# Substitutions in a minibinder against a pithovirus HeH/LEM domain protein

The binder covers a largely hydrophobic surface of the HeH/LEM domain protein from Pithoviruses, formed by helices and a neighbouring loop. It has 86 residues and meets the target with its first and third helices. All structures and outcomes here come from computational prediction, not laboratory measurement.

Target sequence: MQSLTEGNRKYCRCLLKVAIKQSDECLRTKAWGSGKCYSPYAVCTKSVGHQSHKCYYDYSLLSDALIRTWFVLHNKPVPTPFNRDSAIAILESHL

Starting binder: QSKKEVKEILKILMSLIDRIIEELGPEYQDIIKELKKIKKKIKKLVNSDEDDKKFKKKAKKIMKSLAKLIKKLIKQIFQRSQLKNQ

Computed backbone of the complex, before any changes:
Amino acid sequence: MQSLTEGNRKYCRCLLKVAIKQSDECLRTKAWGSGKCYSPYAVCTKSVGHQSHKCYYDYSLLSDALIRTWFVLHNKPVPTPFNRDSAIAILESHL
Amino acid sequence: QSKKEVKEILKILMSLIDRIIEELGPEYQDIIKELKKIKKKIKKLVNSDEDDKKFKKKAKKIMKSLAKLIKKLIKQIFQRSQLKNQ
């Protein structure tokens, strides 16, 4: 079994770092290329080079407590009644 | 906005921090230690006799520290997930 190459790991880290740094509006609108918003794939392909391994963000790994904490700290209303799919959709739009 | 409202928010955060610590595995021990430090600061502030201005200022600093730590945790969760799913 093959592990991820160093290039794959760097690319995946870059994607996550760029996505997290985007403003809440950029993550919500996904208006990549607007000058205010930058596609993680475009930025990271330029800086690390294109990698064949797919990277993905599995938001199902975030616990209810972590999601609720994020909403509280960012002054966002928690969906009522609490629904994980709705909360994740809101969080994804702001990451 | 009021000290009372901020105190309730801090109490909610303490409960959420406990749940997060319970859910984290040993690979997150450094973050767990930082979460425990932040919980101690929250508990001390909630139990203090600070006036409204000092209370809110300290609460804001603590919540900023927690927000940075939560961001770090989310980053690590996704990063480890990508290594695990290869």

Each design is compared with the baseline, the best design up to that point. Substituted residues belong to the binder, and the residues they touch belong to the target.

## 1. Position 75

This design has leucine in place of Lys75, a third-helix residue lying against target Leu16 and Ile20. Predicted affinity goes up sharply, making this the baseline. Leu75 keeps only the Ile20 contact, while binder Ile70 reaches target Trp70. Leucine probably suits this greasy patch because it brings no charge to bury.

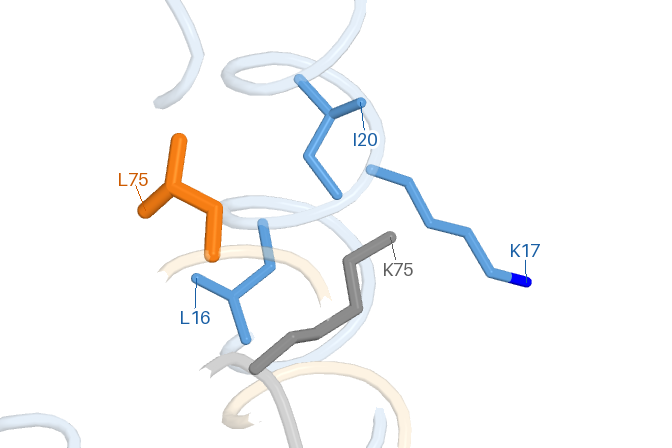
Leucine in place of Lys75 near target Leu16, Lys17 and Ile20, with the old side chain gray, the new one orange and target residues blue. Throughout, dashed lines are the polar contacts of just the one model drawn; the description keeps to bonds found in a majority of the models.

## 2. Position 82

Methionine goes in place of Gln82, which touches target Arg13 and hydrogen-bonds to the Tyr56 backbone. Modelled binding stays about where it was, and glutamine remains. Met82 lies against Cys12, Arg13 and Tyr57, perhaps trading the hydrogen bond for packing of similar worth.

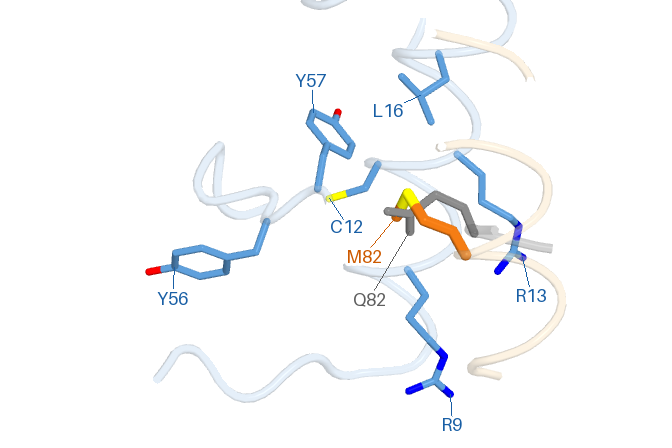
Methionine in place of Gln82, with target Cys12, Arg13, Tyr56 and Tyr57.

## 3. Positions 66 and 82

Tryptophan goes in place of both Leu66, which touches target Leu73, and Gln82, beside Arg13 and Tyr56. Introducing the pair is expected to lower binding, so neither is kept. Trp66 adds Thr69, and Trp82 meets Cys12 and Arg13 without the hydrogen bond. Binder Ile20 loses target Thr69 and binder Ala67 loses target Leu73, suggesting that one or both bulky rings disturb the fit.

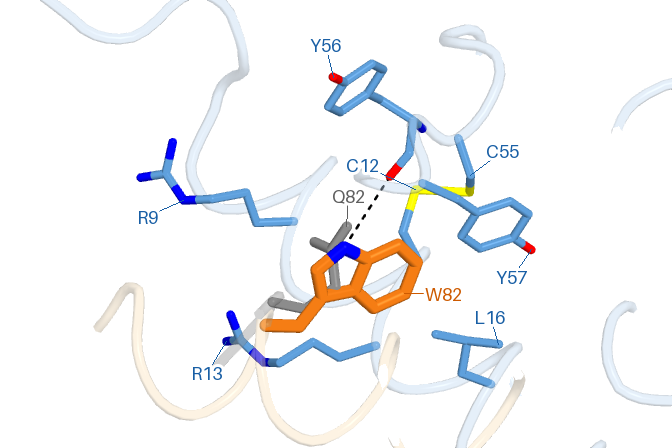
Tryptophan in place of Gln82, with target Cys12, Arg13, Tyr56 and Tyr57.

## 4. Positions 68 and 72

This design has methionine in place of Lys68, which touches target Asp24, and arginine in place of Lys72, which has no stable partner. With both, we see tighter predicted binding, and the pair enters the baseline.

Met68 spreads over Asp24, Leu27 and Arg28. Arg72 forms a salt bridge with Asp24, hydrogen-bonds to the Ile20 and Gln22 backbone, and rests on Leu27. Its guanidinium group can serve several acceptors at once, a plausible advantage, though this design cannot apportion the credit.

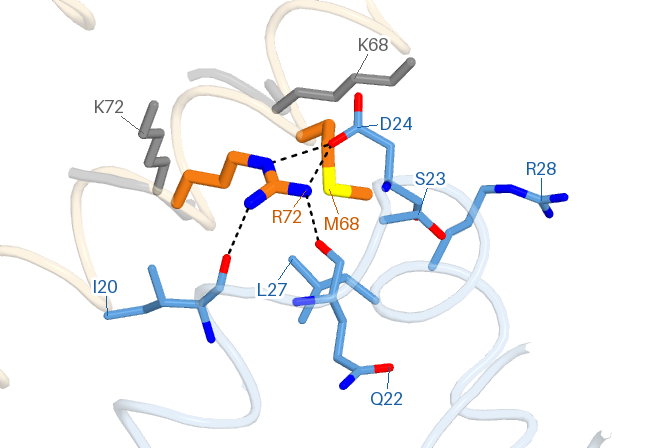
Methionine in place of Lys68 and arginine in place of Lys72, with target Ile20, Gln22, Asp24, Leu27 and Arg28.

## 5. Position 19

On the first helix, Arg19 touches target Ala65 and sits near the similarly charged Arg68. Glutamate in place of Arg19: essentially no change in predicted binding, and the baseline stands. Glu19 keeps Ala65 and removes the charge clash, which apparently costs little.

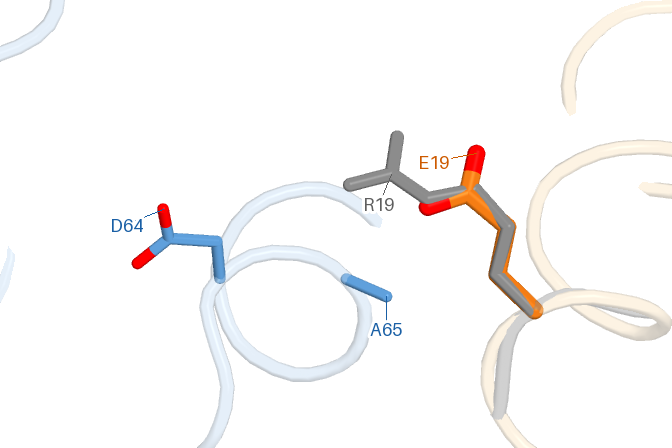
Glutamate in place of Arg19, with target Asp64 and Ala65.

## 6. Position 23

Serine goes in place of Glu23, a first-helix residue hydrogen-bonded to target Ser63. According to the structural model, binding is largely unaffected, and glutamate stays. Ser23 only grazes Ser63, so the hydrogen bond seems dispensable here, at least with a small polar replacement.

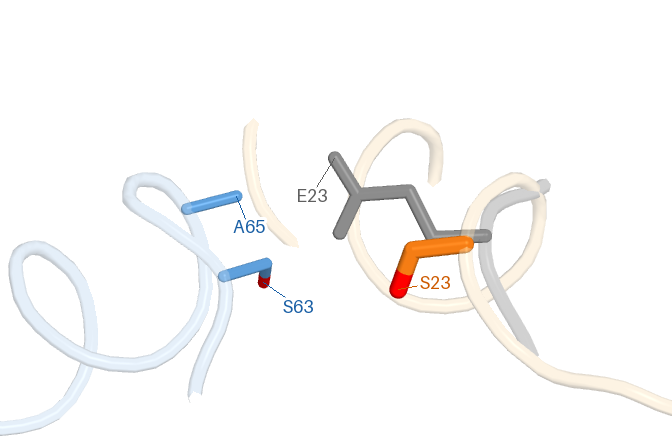
Serine in place of Glu23, with target Ser63 and Ala65.

## 7. Position 19

This design has threonine in place of Arg19, the neighbour of target Ala65 and Arg68. Predicted affinity stays about the same, and the substitution is not kept. Thr19 also touches Ala65, a contact that seems indifferent to positive, negative or neutral side chains.

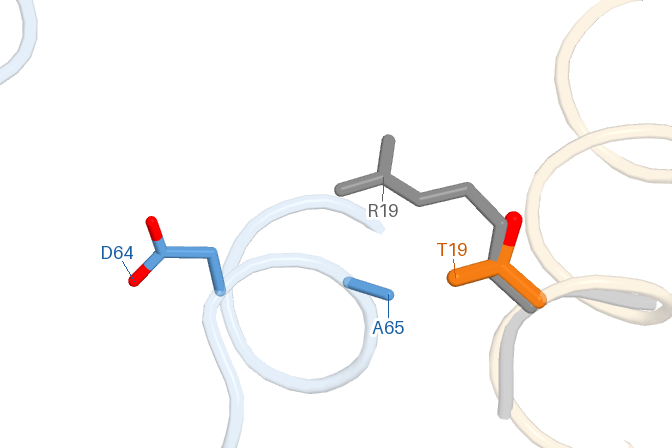
Threonine in place of Arg19, with target Asp64 and Ala65.

## 8. Position 68

Lysine returns in place of Met68, which covers target Asp24, Leu27 and Arg28. Modelled binding gets worse, so methionine stays. Lys68 touches only Arg28, a like charge, and binder Arg72 loses its hydrogen bonds to the target backbone. Methionine therefore contributes in this setting, probably by covering Leu27 and helping to position Arg72.

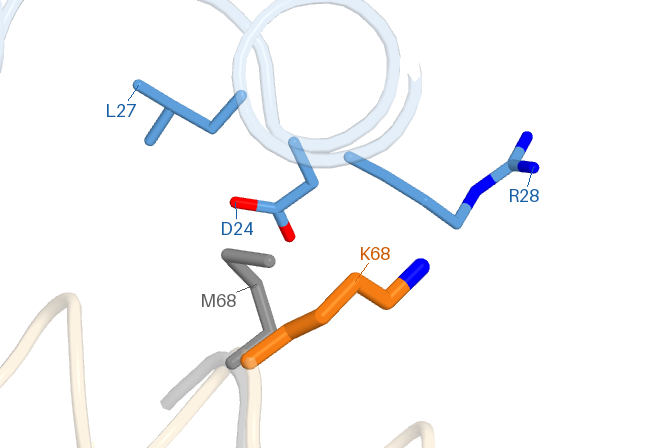
Lysine in place of Met68, with target Asp24, Leu27 and Arg28.

## 9. Position 78

Leucine goes in place of Phe78, whose ring touches target Leu16, Tyr57, Asp58, Tyr59 and Leu62. Introducing it is predicted to raise binding, and it joins the baseline. Leu78 retains just the tyrosines, but binder Ile70 regains target Leu73, and binder Ile74 reaches target Trp70 and Leu91. The smaller side chain may let the third helix settle more closely.

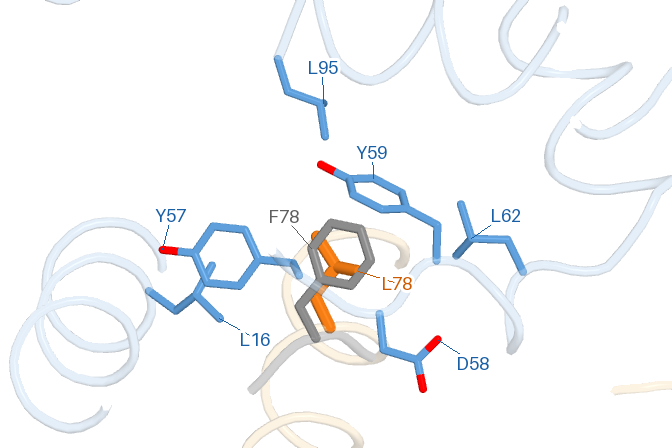
Leucine in place of Phe78, with target Leu16, Tyr57, Asp58, Tyr59 and Leu62.

## 10. Position 66

If we introduce histidine in place of Leu66, which rests on target Leu73, we see roughly steady predicted binding. The baseline is unchanged. His66 keeps that contact, and binder Leu75 picks up target Leu27. The site appears to tolerate a moderately sized polar ring.

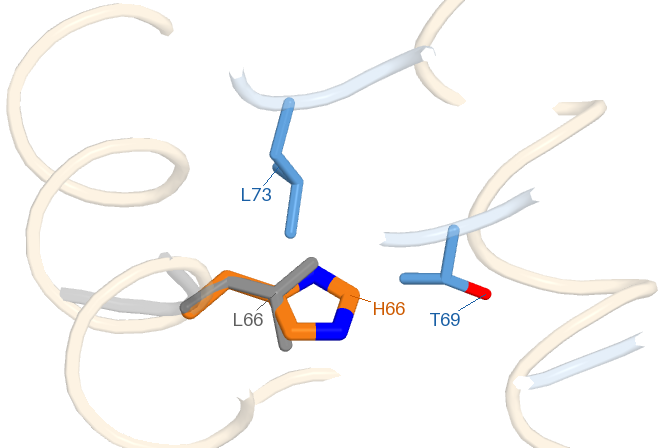
Histidine in place of Leu66, with target Thr69 and Leu73.

## 11. Positions 66, 77, 79 and 82

This design has histidine in place of Leu66, lysine in place of Ile77, leucine in place of Gln79 and methionine in place of Gln82. The old residues touch, respectively, target Leu73; Leu61 and Leu62; Ile20; and Arg13 and Tyr57. The result: a better predicted binder, with all four carried forward.

His66 stays on Leu73. Lys77 lies along target Leu61, Leu62 and Leu66 and hydrogen-bonds to the Leu61 backbone, using both its carbon chain and its amine. Leu79 covers Arg13, Leu16, Lys17 and Ile20, while Met82 adds Arg9 and Cys12. His66 and Met82 each changed little alone on earlier baselines, which points toward Lys77 or Leu79, although neither is isolated.

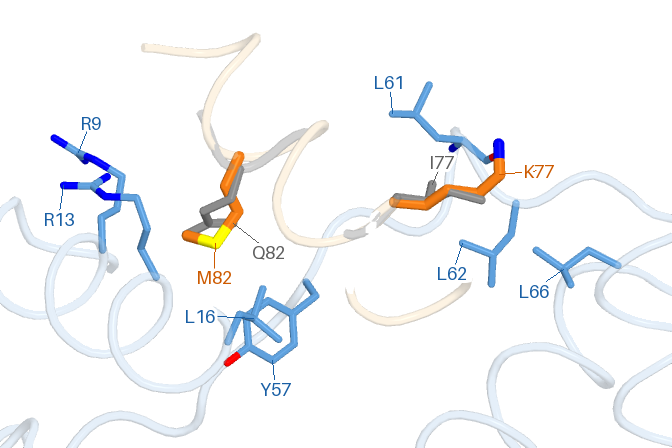
Lysine in place of Ile77 and methionine in place of Gln82, with target Arg9, Arg13, Tyr57, Leu61, Leu62 and Leu66.

## 12. Positions 16 and 67

Histidine goes in place of Leu16, which touches target Ala65, Arg68 and Thr69, and lysine in place of Ala67, next to target Leu73. The model leaves binding about the same, and neither is adopted. His16 gives up Ala65 but hydrogen-bonds to Thr69, and Lys67 extends to His74. Binder Met63 and Leu75 lose target Leu73 and Leu27 respectively, so gains and losses may cancel.

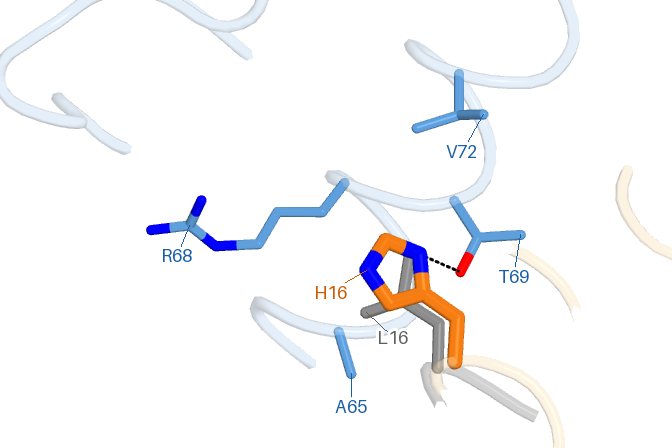
Histidine in place of Leu16, with target Ala65, Arg68, Thr69 and Val72.

## 13. Position 72

Phenylalanine goes in place of Arg72, which engages target Asp24, Leu27 and the Ile20 and Gln22 backbone. Predicted affinity goes down steeply, and arginine stays. The model cannot place this binder reliably, so new contacts are unknown. A nonpolar ring offers neither charge nor hydrogen bonds, a likely handicap at this site.

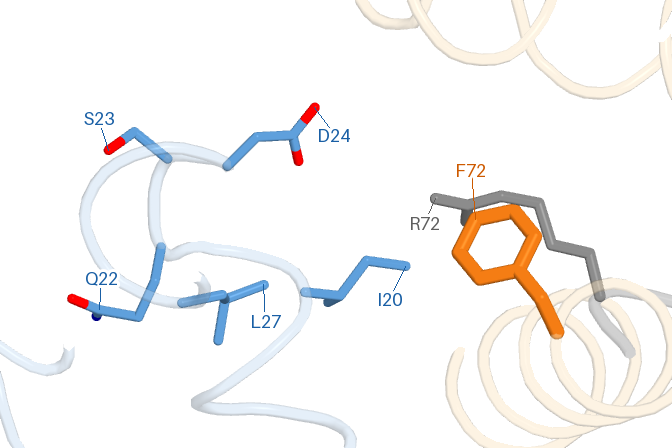
Phenylalanine in place of Arg72, with target Ile20, Gln22, Asp24 and Leu27.

## 14. Positions 19, 72, 74 and 83

This design has lysine in place of Arg19, isoleucine in place of Arg72, valine in place of Ile74 and phenylalanine in place of Leu83. Arg19 touches target Ala65, Arg72 holds the Asp24 site, Ile74 meets target Leu62, Leu66 and Trp70, and Leu83 skims Arg13. Modelled binding gets much worse, and the set is dropped. No trustworthy arrangement emerges. Losing Arg72 is a natural suspect, but the other substitutions may contribute.

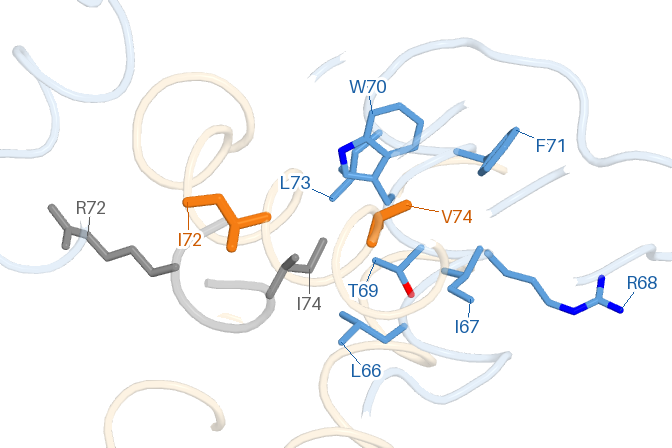
Isoleucine in place of Arg72 and valine in place of Ile74, overlaid on the baseline pose, with target Leu66, Thr69, Trp70 and Leu73.

## 15. Positions 66, 77, 78 and 79

Leucine goes in place of His66, valine in place of Lys77, phenylalanine in place of Leu78 and glutamine in place of Leu79. The old residues touch, respectively, target Leu73; Leu61, Leu62 and Leu66; Leu16, Tyr57 and Tyr59; and the stretch from Arg13 to Ile20. Introducing these is expected to lower binding, and the baseline holds.

Val77 lacks the backbone hydrogen bond, and Gln79 retains only Ile20. Phe78 touches more of the target, yet binder Ile70, Ile74 and Leu75 each lose a partner. This fits the idea that the ring hinders neighbouring packing, though no single cause is established.

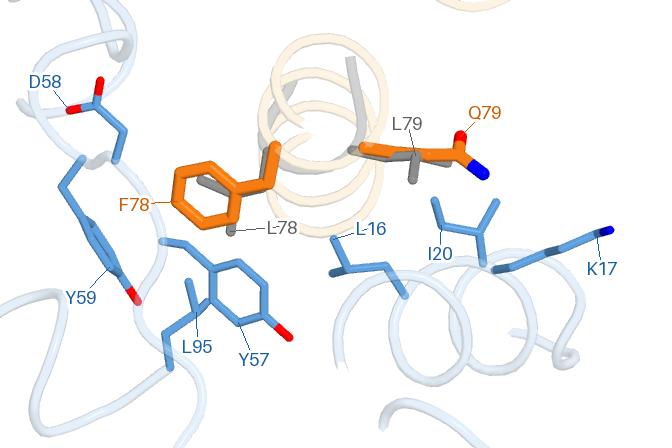
Phenylalanine in place of Leu78 and glutamine in place of Leu79, with target Leu16, Ile20, Tyr57 and Tyr59.

## 16. Positions 71, 81, 82 and 83

This design has leucine in place of Lys71, arginine in place of Ser81, and isoleucine in place of both Met82 and Leu83. Lys71 hydrogen-bonds to the target's Leu27 backbone and Ser81 to Asp58. Met82 touches Arg9, Cys12, Arg13 and Tyr57, and Leu83 brushes Arg13. Here we see far looser predicted binding, and nothing is kept. The binder's placement is too uncertain to read contacts. Lost hydrogen bonds or crowding at position 81 are possible causes.

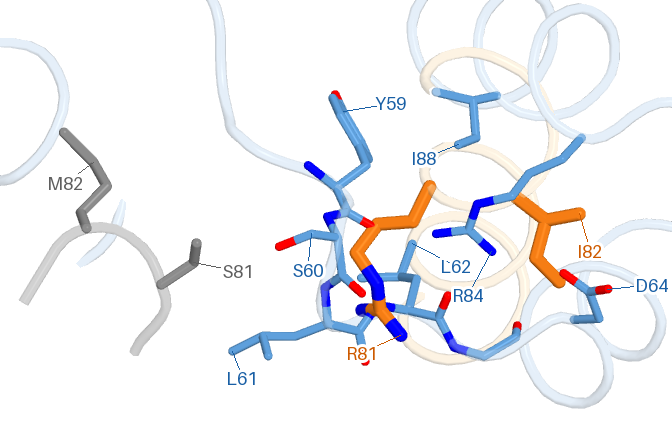
Arginine in place of Ser81 and isoleucine in place of Met82, overlaid on the baseline pose, with target Tyr59, Ser60, Leu61 and Leu62.

## 17. Position 72

Arg72 bridges target Asp24 and the nearby backbone. Isoleucine in place of Arg72, alone: a much worse predicted binder, so arginine remains. Again the model finds no dependable placement, and this substitution could by itself account for design 14. Since early designs docked with lysine here despite its lack of stable contacts, a hydrophobic side chain may be harmful beyond the bonds it removes.

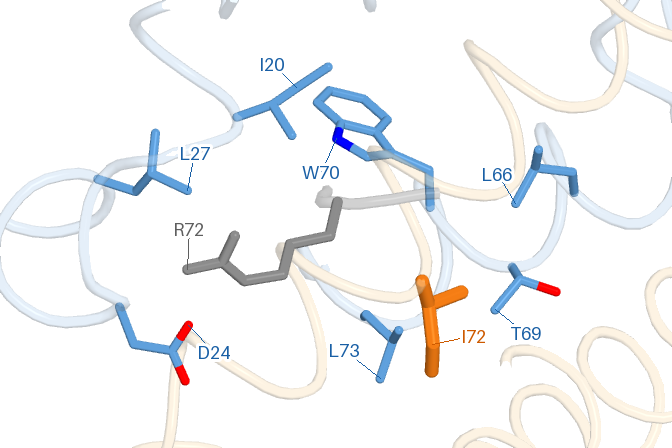
Isoleucine in place of Arg72, overlaid on the baseline pose, with target Ile20, Asp24 and Leu27.

## 18. Position 23

Alanine goes in place of Glu23, the hydrogen-bond partner of target Ser63. According to the structural model, binding decreases greatly, and glutamate is retained. The binder adopts a different pose, with Ala23 just brushing Leu95. Serine was tolerated on an earlier baseline without that hydrogen bond, so the contacts do not explain the drop. Polarity here may matter.

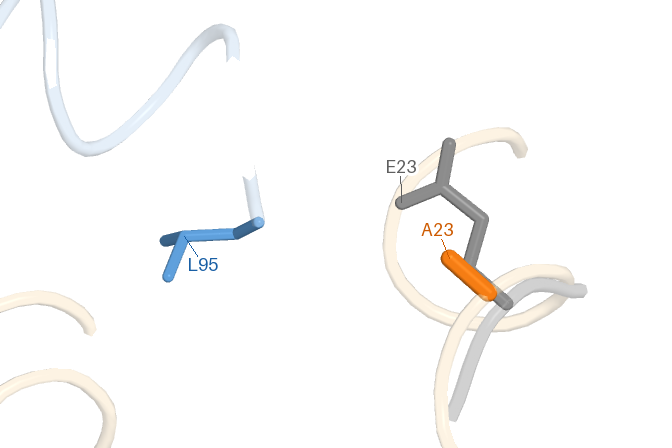
Alanine in place of Glu23, with the two binders overlaid and target Leu95 shown.

## What this target wants from a binder

Design 11 is the best overall, with far stronger predicted binding than the starting binder. It carries His66, Met68, Arg72, Leu75, Lys77, Leu78, Leu79 and Met82.

Final binder: QSKKEVKEILKILMSLIDRIIEELGPEYQDIIKELKKIKKKIKKLVNSDEDDKKFKKKAKKIMKSHAMLIKRLILQKLLRSMLKNQ

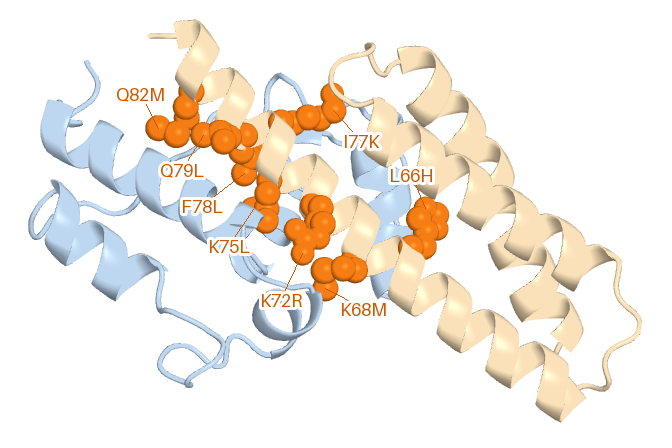
The final complex, with the target pale blue, the binder pale orange and side chains that differ from the start as orange spheres.

The predictions favor an interface carried mainly by the binder's third helix. Its aliphatic core includes Ile70 and Ile74 on target Leu66 and Trp70, Leu75 on target Ile20, and Leu78 on the loop tyrosines. Around target Asp24 and Leu27, they favor arginine at binder position 72 with methionine at 68. Lys77, reaching the target's Leu61 backbone, and Leu79, on the target's first helix, are supported only as part of a group.

On the binder's first helix, Leu13, Leu16 and Ile20 add hydrophobic contacts, position 19 is tolerant, and position 23 is safest kept polar. Position 66 accepts leucine or histidine, and 82 glutamine or methionine.

The predictions argue against hydrophobic residues at binder position 72, lysine at 68 or 75, phenylalanine at 78, alanine at 23, and paired tryptophans at 66 and 82. A side chain that touches more of this target is not necessarily favored, because it may cost its neighbours their fit.